Designing a minibinder against a DUF1878 family protein

The target is a DUF1878 family protein from the Bacillaceae, and the sequence used here may represent one domain of it.

Target sequence: MILNLQRTETAVLLLHMSMMRKNARNVFKANYGRNDYKEVLNSFDEVKIELENVVENSSEDEPEEAHIFHFNINEIDMIISFLNAYIPKLQDTLKRSGEIVDEDWKQIQCLKVIQDKANRMKGVQGVV

Starting binder, 63 residues: SVKEAYEKLMRLIKLILQEIKEKIEEKGKDDVSEEDALKFIKLISDVIKALDEFIEEAKKEKQ

Here is the predicted structure of the unmutated complex.
Amino acid sequence: MILNLQRTETAVLLLHMSMMRKNARNVFKANYGRNDYKEVLNSFDEVKIELENVVENSSEDEPEEAHIFHFNINEIDMIISFLNAYIPKLQDTLKRSGEIVDEDWKQIQCLKVIQDKANRMKGVQGVV
Amino acid sequence: SVKEAYEKLMRLIKLILQEIKEKIEEKGKDDVSEEDALKFIKLISDVIKALDEFIEEAKKEKQ
Repeated sequence: MILNLQRTETAVLLLHMSMMRKNARNVFKANYGRNDYKEVLNSFDEVKIELENVVENSSEDEPEEAHIFHFNINEIDMIISFLNAYIPKLQDTLKRSGEIVDEDWKQIQCLKVIQDKANRMKGVQGVV
Repeated sequence: SVKEAYEKLMRLIKLILQEIKEKIEEKGKDDVSEEDALKFIKLISDVIKALDEFIEEAKKEKQ
């Protein structure tokens, strides 16, 4: 399955996944169960490494270049599972801070766009 | 310049990744506290700003 992310979306996803590994583990325990969550967390770590490699090797010459990722259905499902739980949590954190600026809103928008892209890819394939 | 904006962006991303790795390696944090989460969220906002500046510099040089 092909996930096409802008440079901003790629960087934002990488940084949030890097920050939230323990939270992701708890989400995956709840969504996939205690017997299966470790395999899902493995895929989380593998996707994070791929995102980091792409960001670190991104071109100086093409600032608006989209990054193309080849993820399997399990990796797409993992990303959706993570973002479904994380986006509302992030919104609540920003609301309680009392200092919301445009840049803060942009990272939520990036995550929502990624979630929509992943959901569309899963829907196109017609699989869970 | 485009090169300077790019280097600023890449340095910032690398710094944030390093800080996140250090916090994860510290024992006793099962959850990211709201204060720690807000700190990193604000740093990620700085990445978006740096990326916008990189894009804007590239547009200026393509006259």

The site on the target is mostly helical. It includes nonpolar residues such as Ala11, Leu14, Leu15, Met19 and Val55, basic residues such as Arg7, Lys22 and Lys106, and acidic residues such as Glu52 and Asp104. Loops contribute Ser58, Ser59, Glu60 and Pro63, among others. The binder meets this surface with two helices joined by a loop.

All structures described here, and every gain, loss or tie, come from computation rather than measurement. Each round introduces one or more mutations into the baseline, the best design so far, and is compared with it.

Round 1. The mutation Ile16→Phe replaces a residue in the binder's first helix that rests against target Leu15. Predicted affinity is essentially unchanged, so the baseline stands. Phe16 contacts the same leucine, which suggests that the ring fits but finds little additional surface to cover.

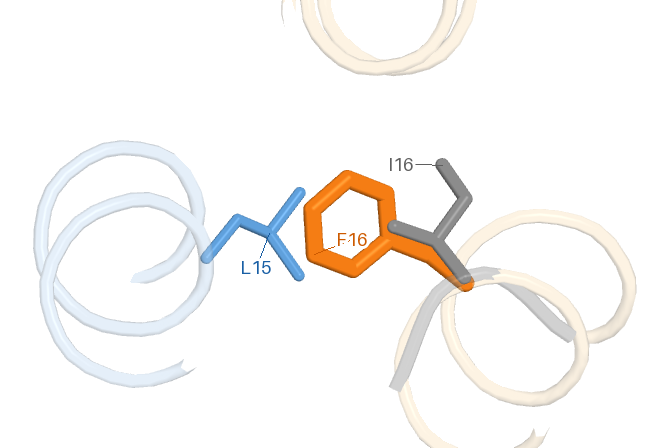
Ile16→Phe beside target Leu15, with the old side chain gray, the new one orange and target residues blue, as in all the close-ups. Each close-up shows one of several predicted models, with close polar atoms joined by dashes; the text goes by what most predictions agree on, which may be fewer bonds.

Round 2. At the same position, Ile16→Leu exchanges the isoleucine touching target Leu15 for its isomer. The design scores level with the baseline and is not adopted. Leu16 preserves the contact, so the exact branching of the side chain appears to matter little.

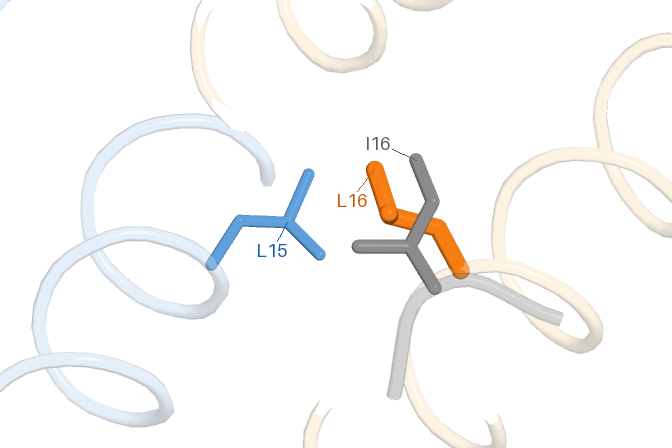
Ile16→Leu next to target Leu15.

Round 3. Binder Leu17, in the first helix, lies against target Leu14, Leu15 and Glu52, and the mutation is Leu17→Asp. This variant is predicted to bind more weakly and is discarded. Asp17 forms a hydrogen bond to target Ser18, but gives up the leucine contacts and brings a negative charge close to Glu52. Lost packing combined with repulsion probably outweighs the new bond.

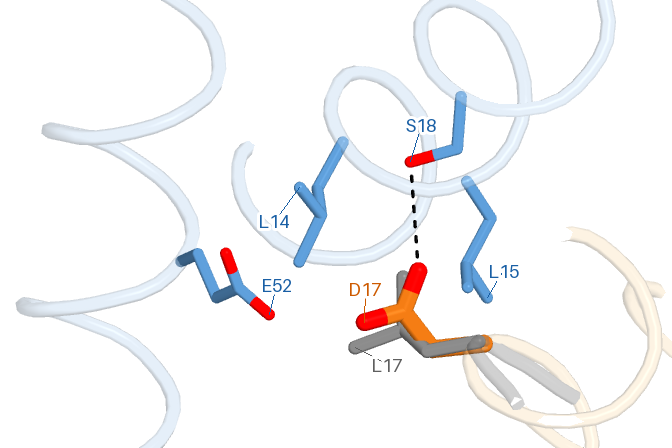
Leu17→Asp among target Leu14, Leu15, Ser18 and Glu52.

Round 4. In the binder's second helix, Leu51→Glu changes a residue that contacts target Arg7 and Thr8. The calculation shows no clear preference, and leucine stays. Glu51 remains against Arg7 and forms a salt bridge with it, but leaves Thr8. The charge pair may roughly repay the loss of nonpolar contact.

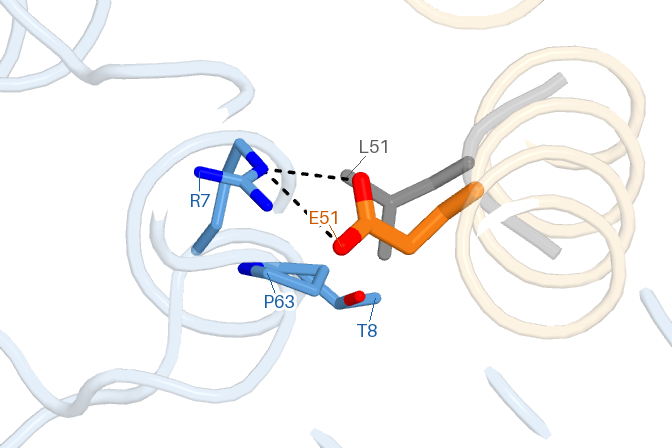
Leu51→Glu with target Arg7, Thr8 and Pro63.

Round 5. Met10→Trp enlarges a side chain in the binder's first helix that touches target Glu56. Predicted affinity decreases sharply, and the mutation is rejected. Trp10 contacts target Arg7, Val55 and Ser58 instead, while binder Val47 loses touch with target Leu15. The rigid indole may be too bulky to fit without disturbing the interface, although the contacts alone do not explain so large a drop.

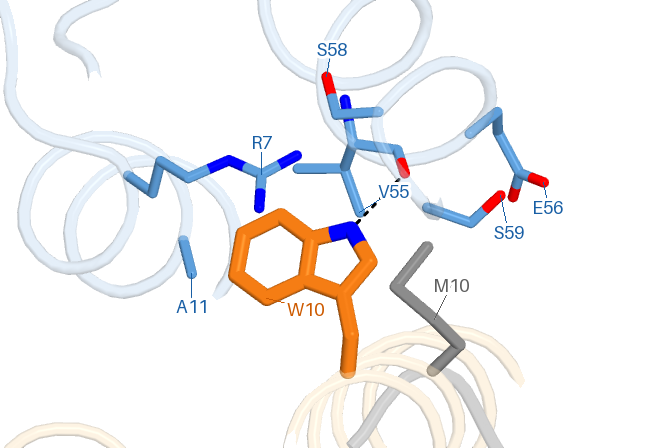
Met10→Trp amid target Arg7, Ala11, Val55, Glu56, Ser58 and Ser59.

Round 6. Leu17→Gln returns to the binder leucine that meets target Leu14, Leu15 and Glu52. The variant scores about the same as the baseline, which is retained. Gln17 keeps contact with Leu15 and hydrogen-bonds to Glu52. Set beside round 3, this suggests that the position tolerates a polar group if it is uncharged and the side chain still reaches Leu15.

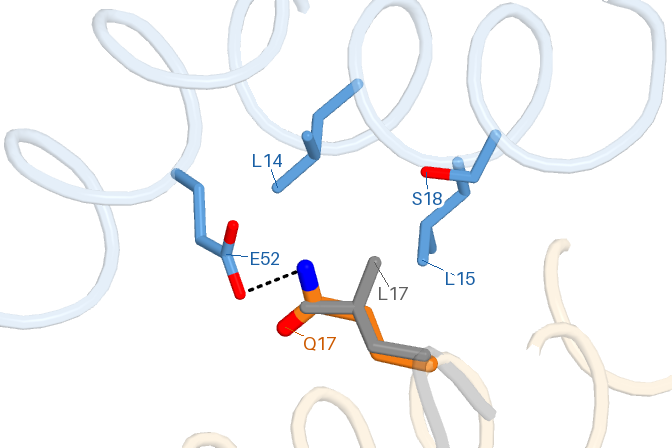
Leu17→Gln with target Leu14, Leu15, Ser18 and Glu52.

Round 7. The mutation Leu51→Phe puts an aromatic ring in place of the binder leucine touching target Arg7 and Thr8. It is expected to enhance affinity, and the design becomes the new baseline. Phe51 keeps both contacts and extends to target Ala11, so the ring probably fills this space more completely. Binder Tyr6 also gains contacts with target Ser58 and Ser59, and binder Met10 shifts from target Glu56 to Val55. Those adjustments accompanied the neutral result of round 4 too, making the ring the likelier cause.

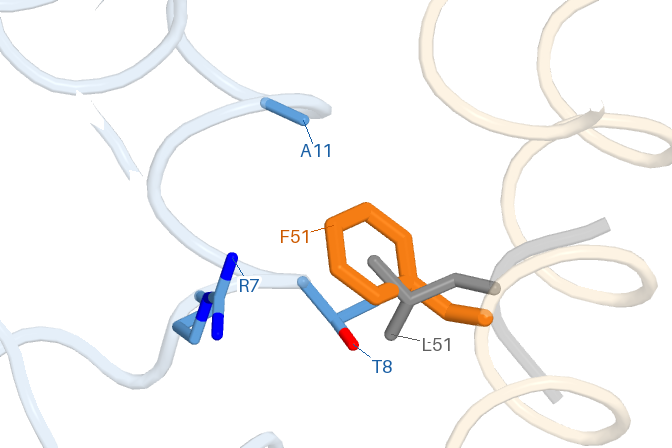
Leu51→Phe against target Arg7, Thr8 and Ala11.

Round 8. Binder Asp52, in the second helix, forms a salt bridge with target Lys106, and Asp52→Glu lengthens it by one methylene group. No appreciable change in affinity is predicted, and aspartate is kept. Glu52 of the binder maintains the bridge but also approaches the like charge of target Glu103, so the extra reach seems to offer no net advantage.

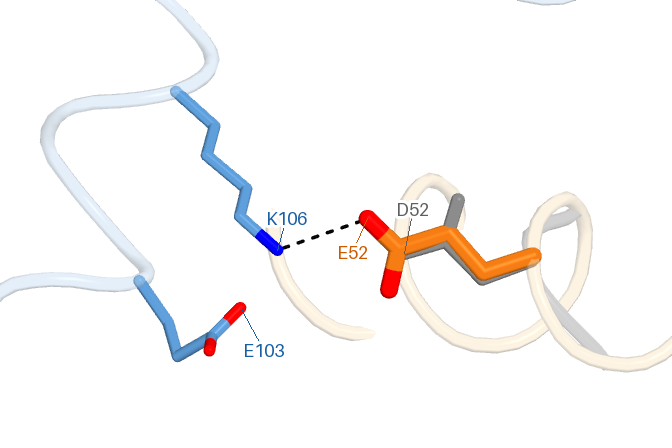
Asp52→Glu near target Glu103 and Lys106.

Round 9. Phe40→His alters a residue of the binder's second helix that lies on target Met19. The calculation disfavors it, leaving the baseline as it is. His40 still touches Met19, but its polar imidazole is probably a poorer partner for the hydrophobic methionine. A contact can persist and yet become less favorable.

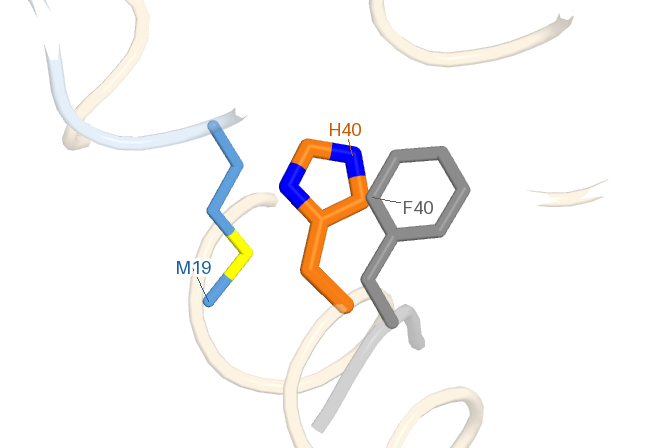
Phe40→His beside target Met19.

Round 10. With Ile16→Met, a flexible chain replaces the binder isoleucine that contacts target Leu15. Predicted affinity holds steady, and the mutation is not carried forward. Met16 touches the same leucine, as phenylalanine and leucine did, so these nonpolar side chains appear interchangeable here.

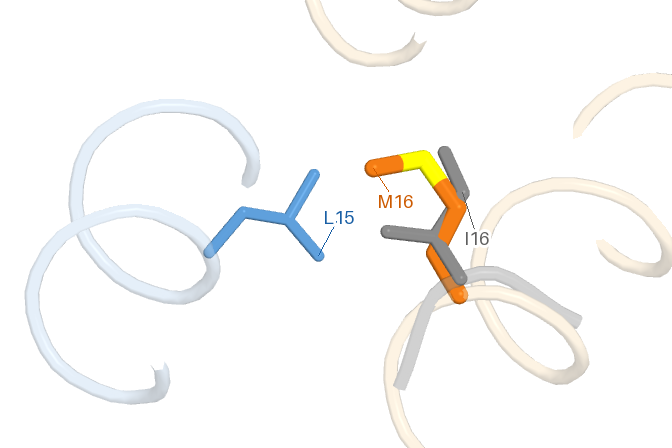
Ile16→Met alongside target Leu15.

Round 11. In the baseline, Asp30 of the binder's loop contacts target Arg21 and Lys22 and makes salt bridges to Arg21 and Arg25. The mutation Asp30→Glu is neutral in the calculation and is set aside. Glu30 loses the bridges and only grazes Lys22. These charge pairs therefore seem to contribute little, perhaps because water competes for them.

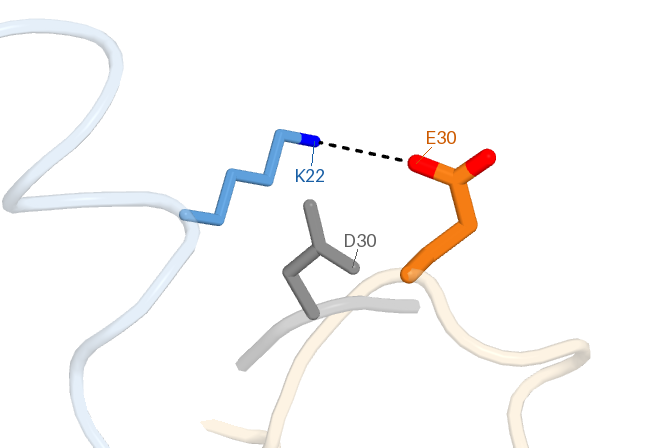
Asp30→Glu near target Lys22, with the old binder superimposed on the new pose.

Round 12. Lys3→Arg and Asp30→Asn are introduced together. Binder Lys3, at the start of the first helix, touches target Glu60, while binder Asp30 pairs with target Arg21 and Arg25. The variant scores neither above nor below the baseline to any clear degree, and neither mutation is kept. Arg3 adds a salt bridge to Glu60, and binder Lys59 gains one to target Glu64, whereas Asn30 loses its bridges and just brushes target Lys22. The effects could cancel, or each could be small.

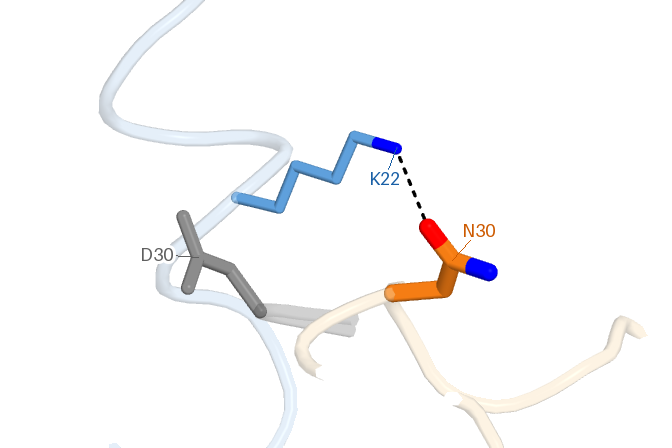
Asp30→Asn near target Lys22, with the old binder overlaid on the new pose.

Round 13. Ile13→Thr changes a residue in the binder's first helix that touches target Val55, and Phe51→Lys replaces the ring lying on target Arg7, Thr8 and Ala11. The pair is predicted to bind much more weakly and is rejected. Thr13 contacts target Ala11, Leu15 and Val55, but Lys51 retains only Thr8, and binder Tyr6 loses several contacts with the target's Ser58–Glu60 loop. A hydroxyl in nonpolar surroundings and a positive charge near Arg7 are both plausible costs, and their shares cannot be separated.

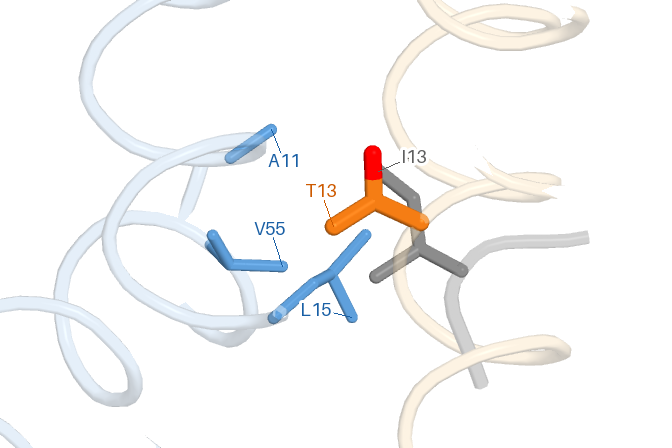
Ile13→Thr with target Ala11, Leu15 and Val55.

Round 14. Lys3→Arg is now made alone, at the binder position touching target Glu60. It leaves predicted affinity about where it was, so lysine remains. Arg3 again forms a salt bridge with Glu60, while binder Tyr6 loses a hydrogen bond to target Ser58. The tie suggests that both mutations in round 12 had small effects.

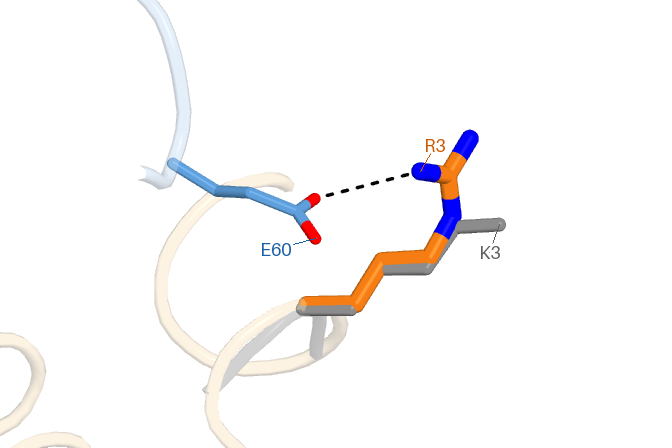
Lys3→Arg beside target Glu60.

Round 15. The mutation Asp31→Gln removes the charge from a binder loop residue that rests on target Lys22. The design scores on a par with the baseline and is not taken further. Gln31 contacts target Met20 and Lys22 and hydrogen-bonds to the backbone of target Lys22 and Asn23. These bonds may do little more than replace bonds to water.

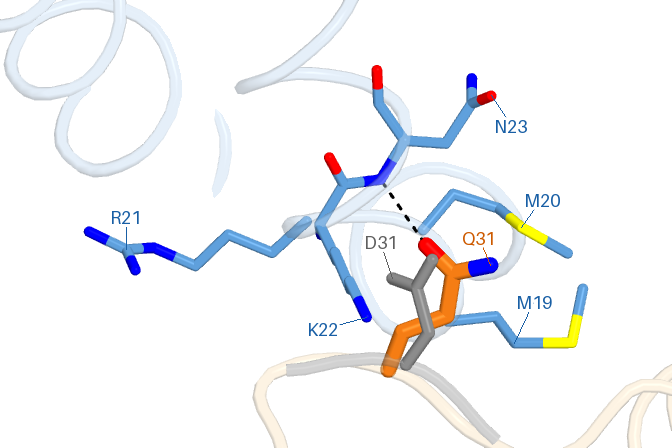
Asp31→Gln along the target stretch from Met19 to Asn23.

Round 16. This round combines Tyr6→Glu with Leu17→Val, both in the binder's first helix. Tyr6 hydrogen-bonds to target Ser58 and lies against Ser59 and Glu60, and Leu17 contacts target Leu14 and Leu15. The combination is expected to reduce affinity, and the baseline is unchanged. Glu6 forms a salt bridge with target Arg7, but abandons the tyrosine's contacts and sits near the negative charge of target Asp61. The shorter Val17 scarcely reaches the leucines. Either mutation could account for the decline.

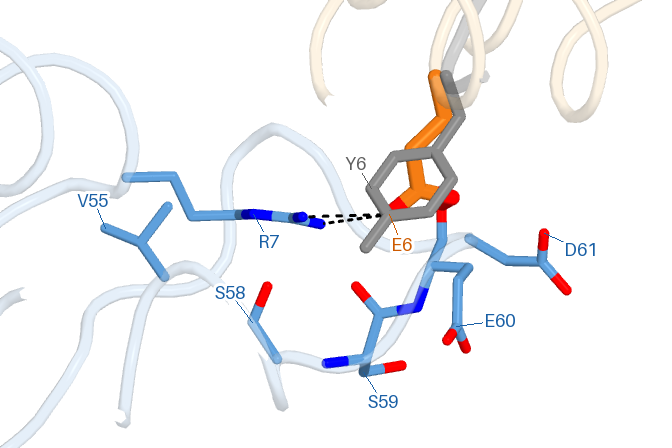
Tyr6→Glu with target Arg7, Val55, Ser58, Ser59, Glu60 and Asp61.

Round 17. Lys27→Ser is paired with Phe40→Leu. Binder Lys27, near the end of the first helix, has no lasting contact with the target, whereas binder Phe40 lies on target Met19. Predicted affinity increases, and both mutations enter the baseline. Ser27 likewise makes no steady contact, and Leu40 stays on Met19. Elsewhere, binder Asp31 gains a salt bridge to target Lys22, binder Ser45 hydrogen-bonds to the backbone of target Asp104, and binder Val2 takes over from Lys3 against target Glu60. Leucine may fit the methionine better while remaining nonpolar, but the contacts do not settle the cause, and neither mutation is tested alone.

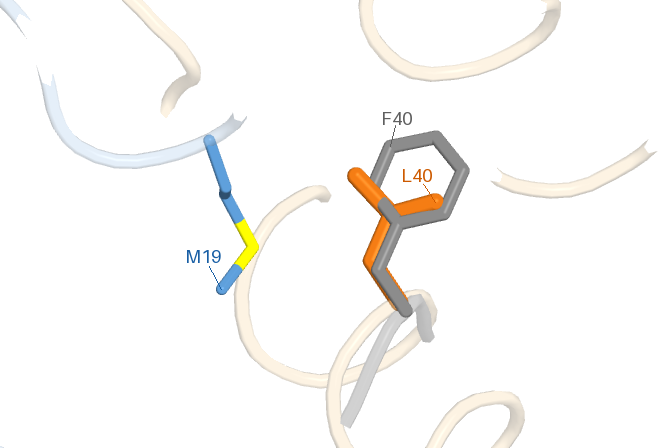
Phe40→Leu against target Met19.

Round 18. Tyr6→Phe removes the hydroxyl from a binder residue that hydrogen-bonds to target Ser58 and Ser59 and contacts Ser59 and Glu60. Alongside it, Ala37→Met extends a residue of the second helix that only skims target Met19 and Met20. The calculation rates the variant about equal to the baseline, and neither mutation is retained. Phe6 keeps the packing without the hydrogen bonds, while Met37 reaches both methionines and target Tyr86. The added packing may offset the lost bonds, or both may be minor.

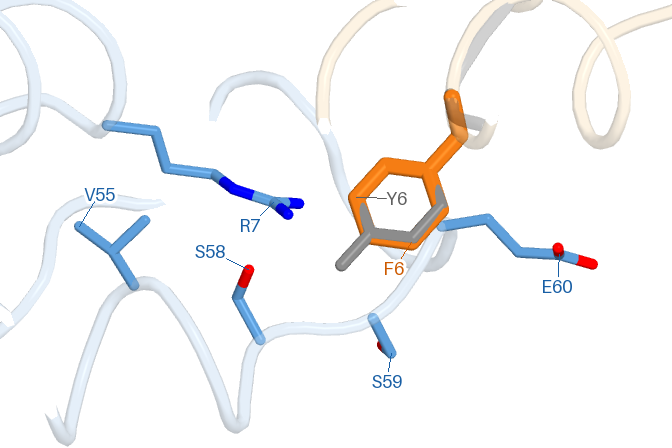
Tyr6→Phe with target Arg7, Val55, Ser58, Ser59 and Glu60.

Round 19. Ile13→Phe enlarges the binder residue touching target Val55, while Phe51→Arg replaces the ring on target Arg7, Thr8 and Ala11. The variant scores below the baseline and is dropped. Phe13 spreads across target Ala11, Leu14, Leu15 and Val55, but binder Leu17 loses its contact with Leu14, and Arg51 touches only Thr8. As in round 13, losing the ring for a positive charge near Arg7 is a likely cost, though position 13 again changes at the same time.

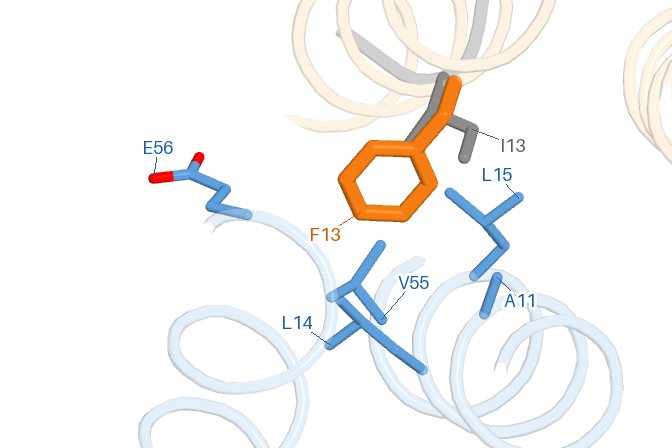
Ile13→Phe among target Ala11, Leu14, Leu15, Val55 and Glu56.

The best design overall is the baseline established in round 17, which carries Leu51→Phe, Lys27→Ser and Phe40→Leu. It scores above the starting binder, and its interface is modelled with confidence.

Final sequence: SVKEAYEKLMRLIKLILQEIKEKIEESGKDDVSEEDALKLIKLISDVIKAFDEFIEEAKKEKQ

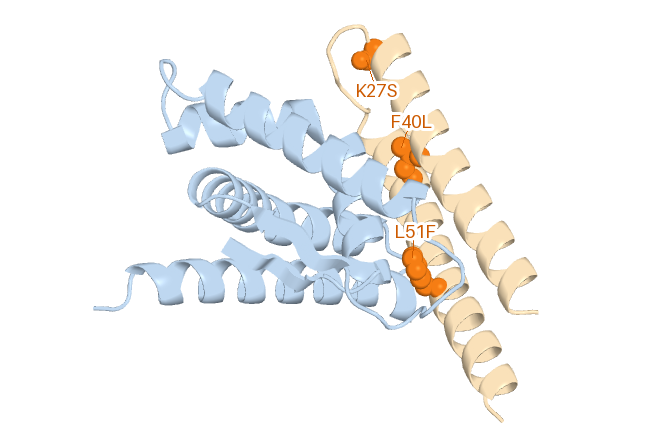
The whole final complex, with the target pale blue, the binder pale orange and the side chains that differ from the start as orange spheres.

For this target, the predictions favor nonpolar coverage of the surface running from Arg7 to Met19. The clearest preference is for phenylalanine at binder position 51, against target Arg7, Thr8 and Ala11. Binder position 40 suits a hydrophobic partner for target Met19, with leucine in the best design. Around target Leu15, binder position 16 accepts several nonpolar residues, and position 17 accepts leucine or glutamine. Binder Met10 and Ile13 cover target Val55, and an aromatic ring at binder position 6 lies along the target's Ser58–Glu60 loop.

The binder's second helix also supplies contacts whose importance is untested. Its Ile41, Ile44 and Ile48 pack against target residues including Leu90, Leu15 and Val12, respectively, while its Lys42 and Ser45 bond to target Asp104.

The predictions argue against tryptophan at binder position 10, aspartate at 17 and histidine at 40. Less certainly, because these mutations came in pairs, they argue against a basic residue at 51, threonine or phenylalanine at 13, glutamate at 6 and valine at 17. Rearranging polar contacts at binder positions 3, 30, 31 and 52 makes little computed difference, so the calculations favor well-fitted nonpolar packing over additional salt bridges or hydrogen bonds.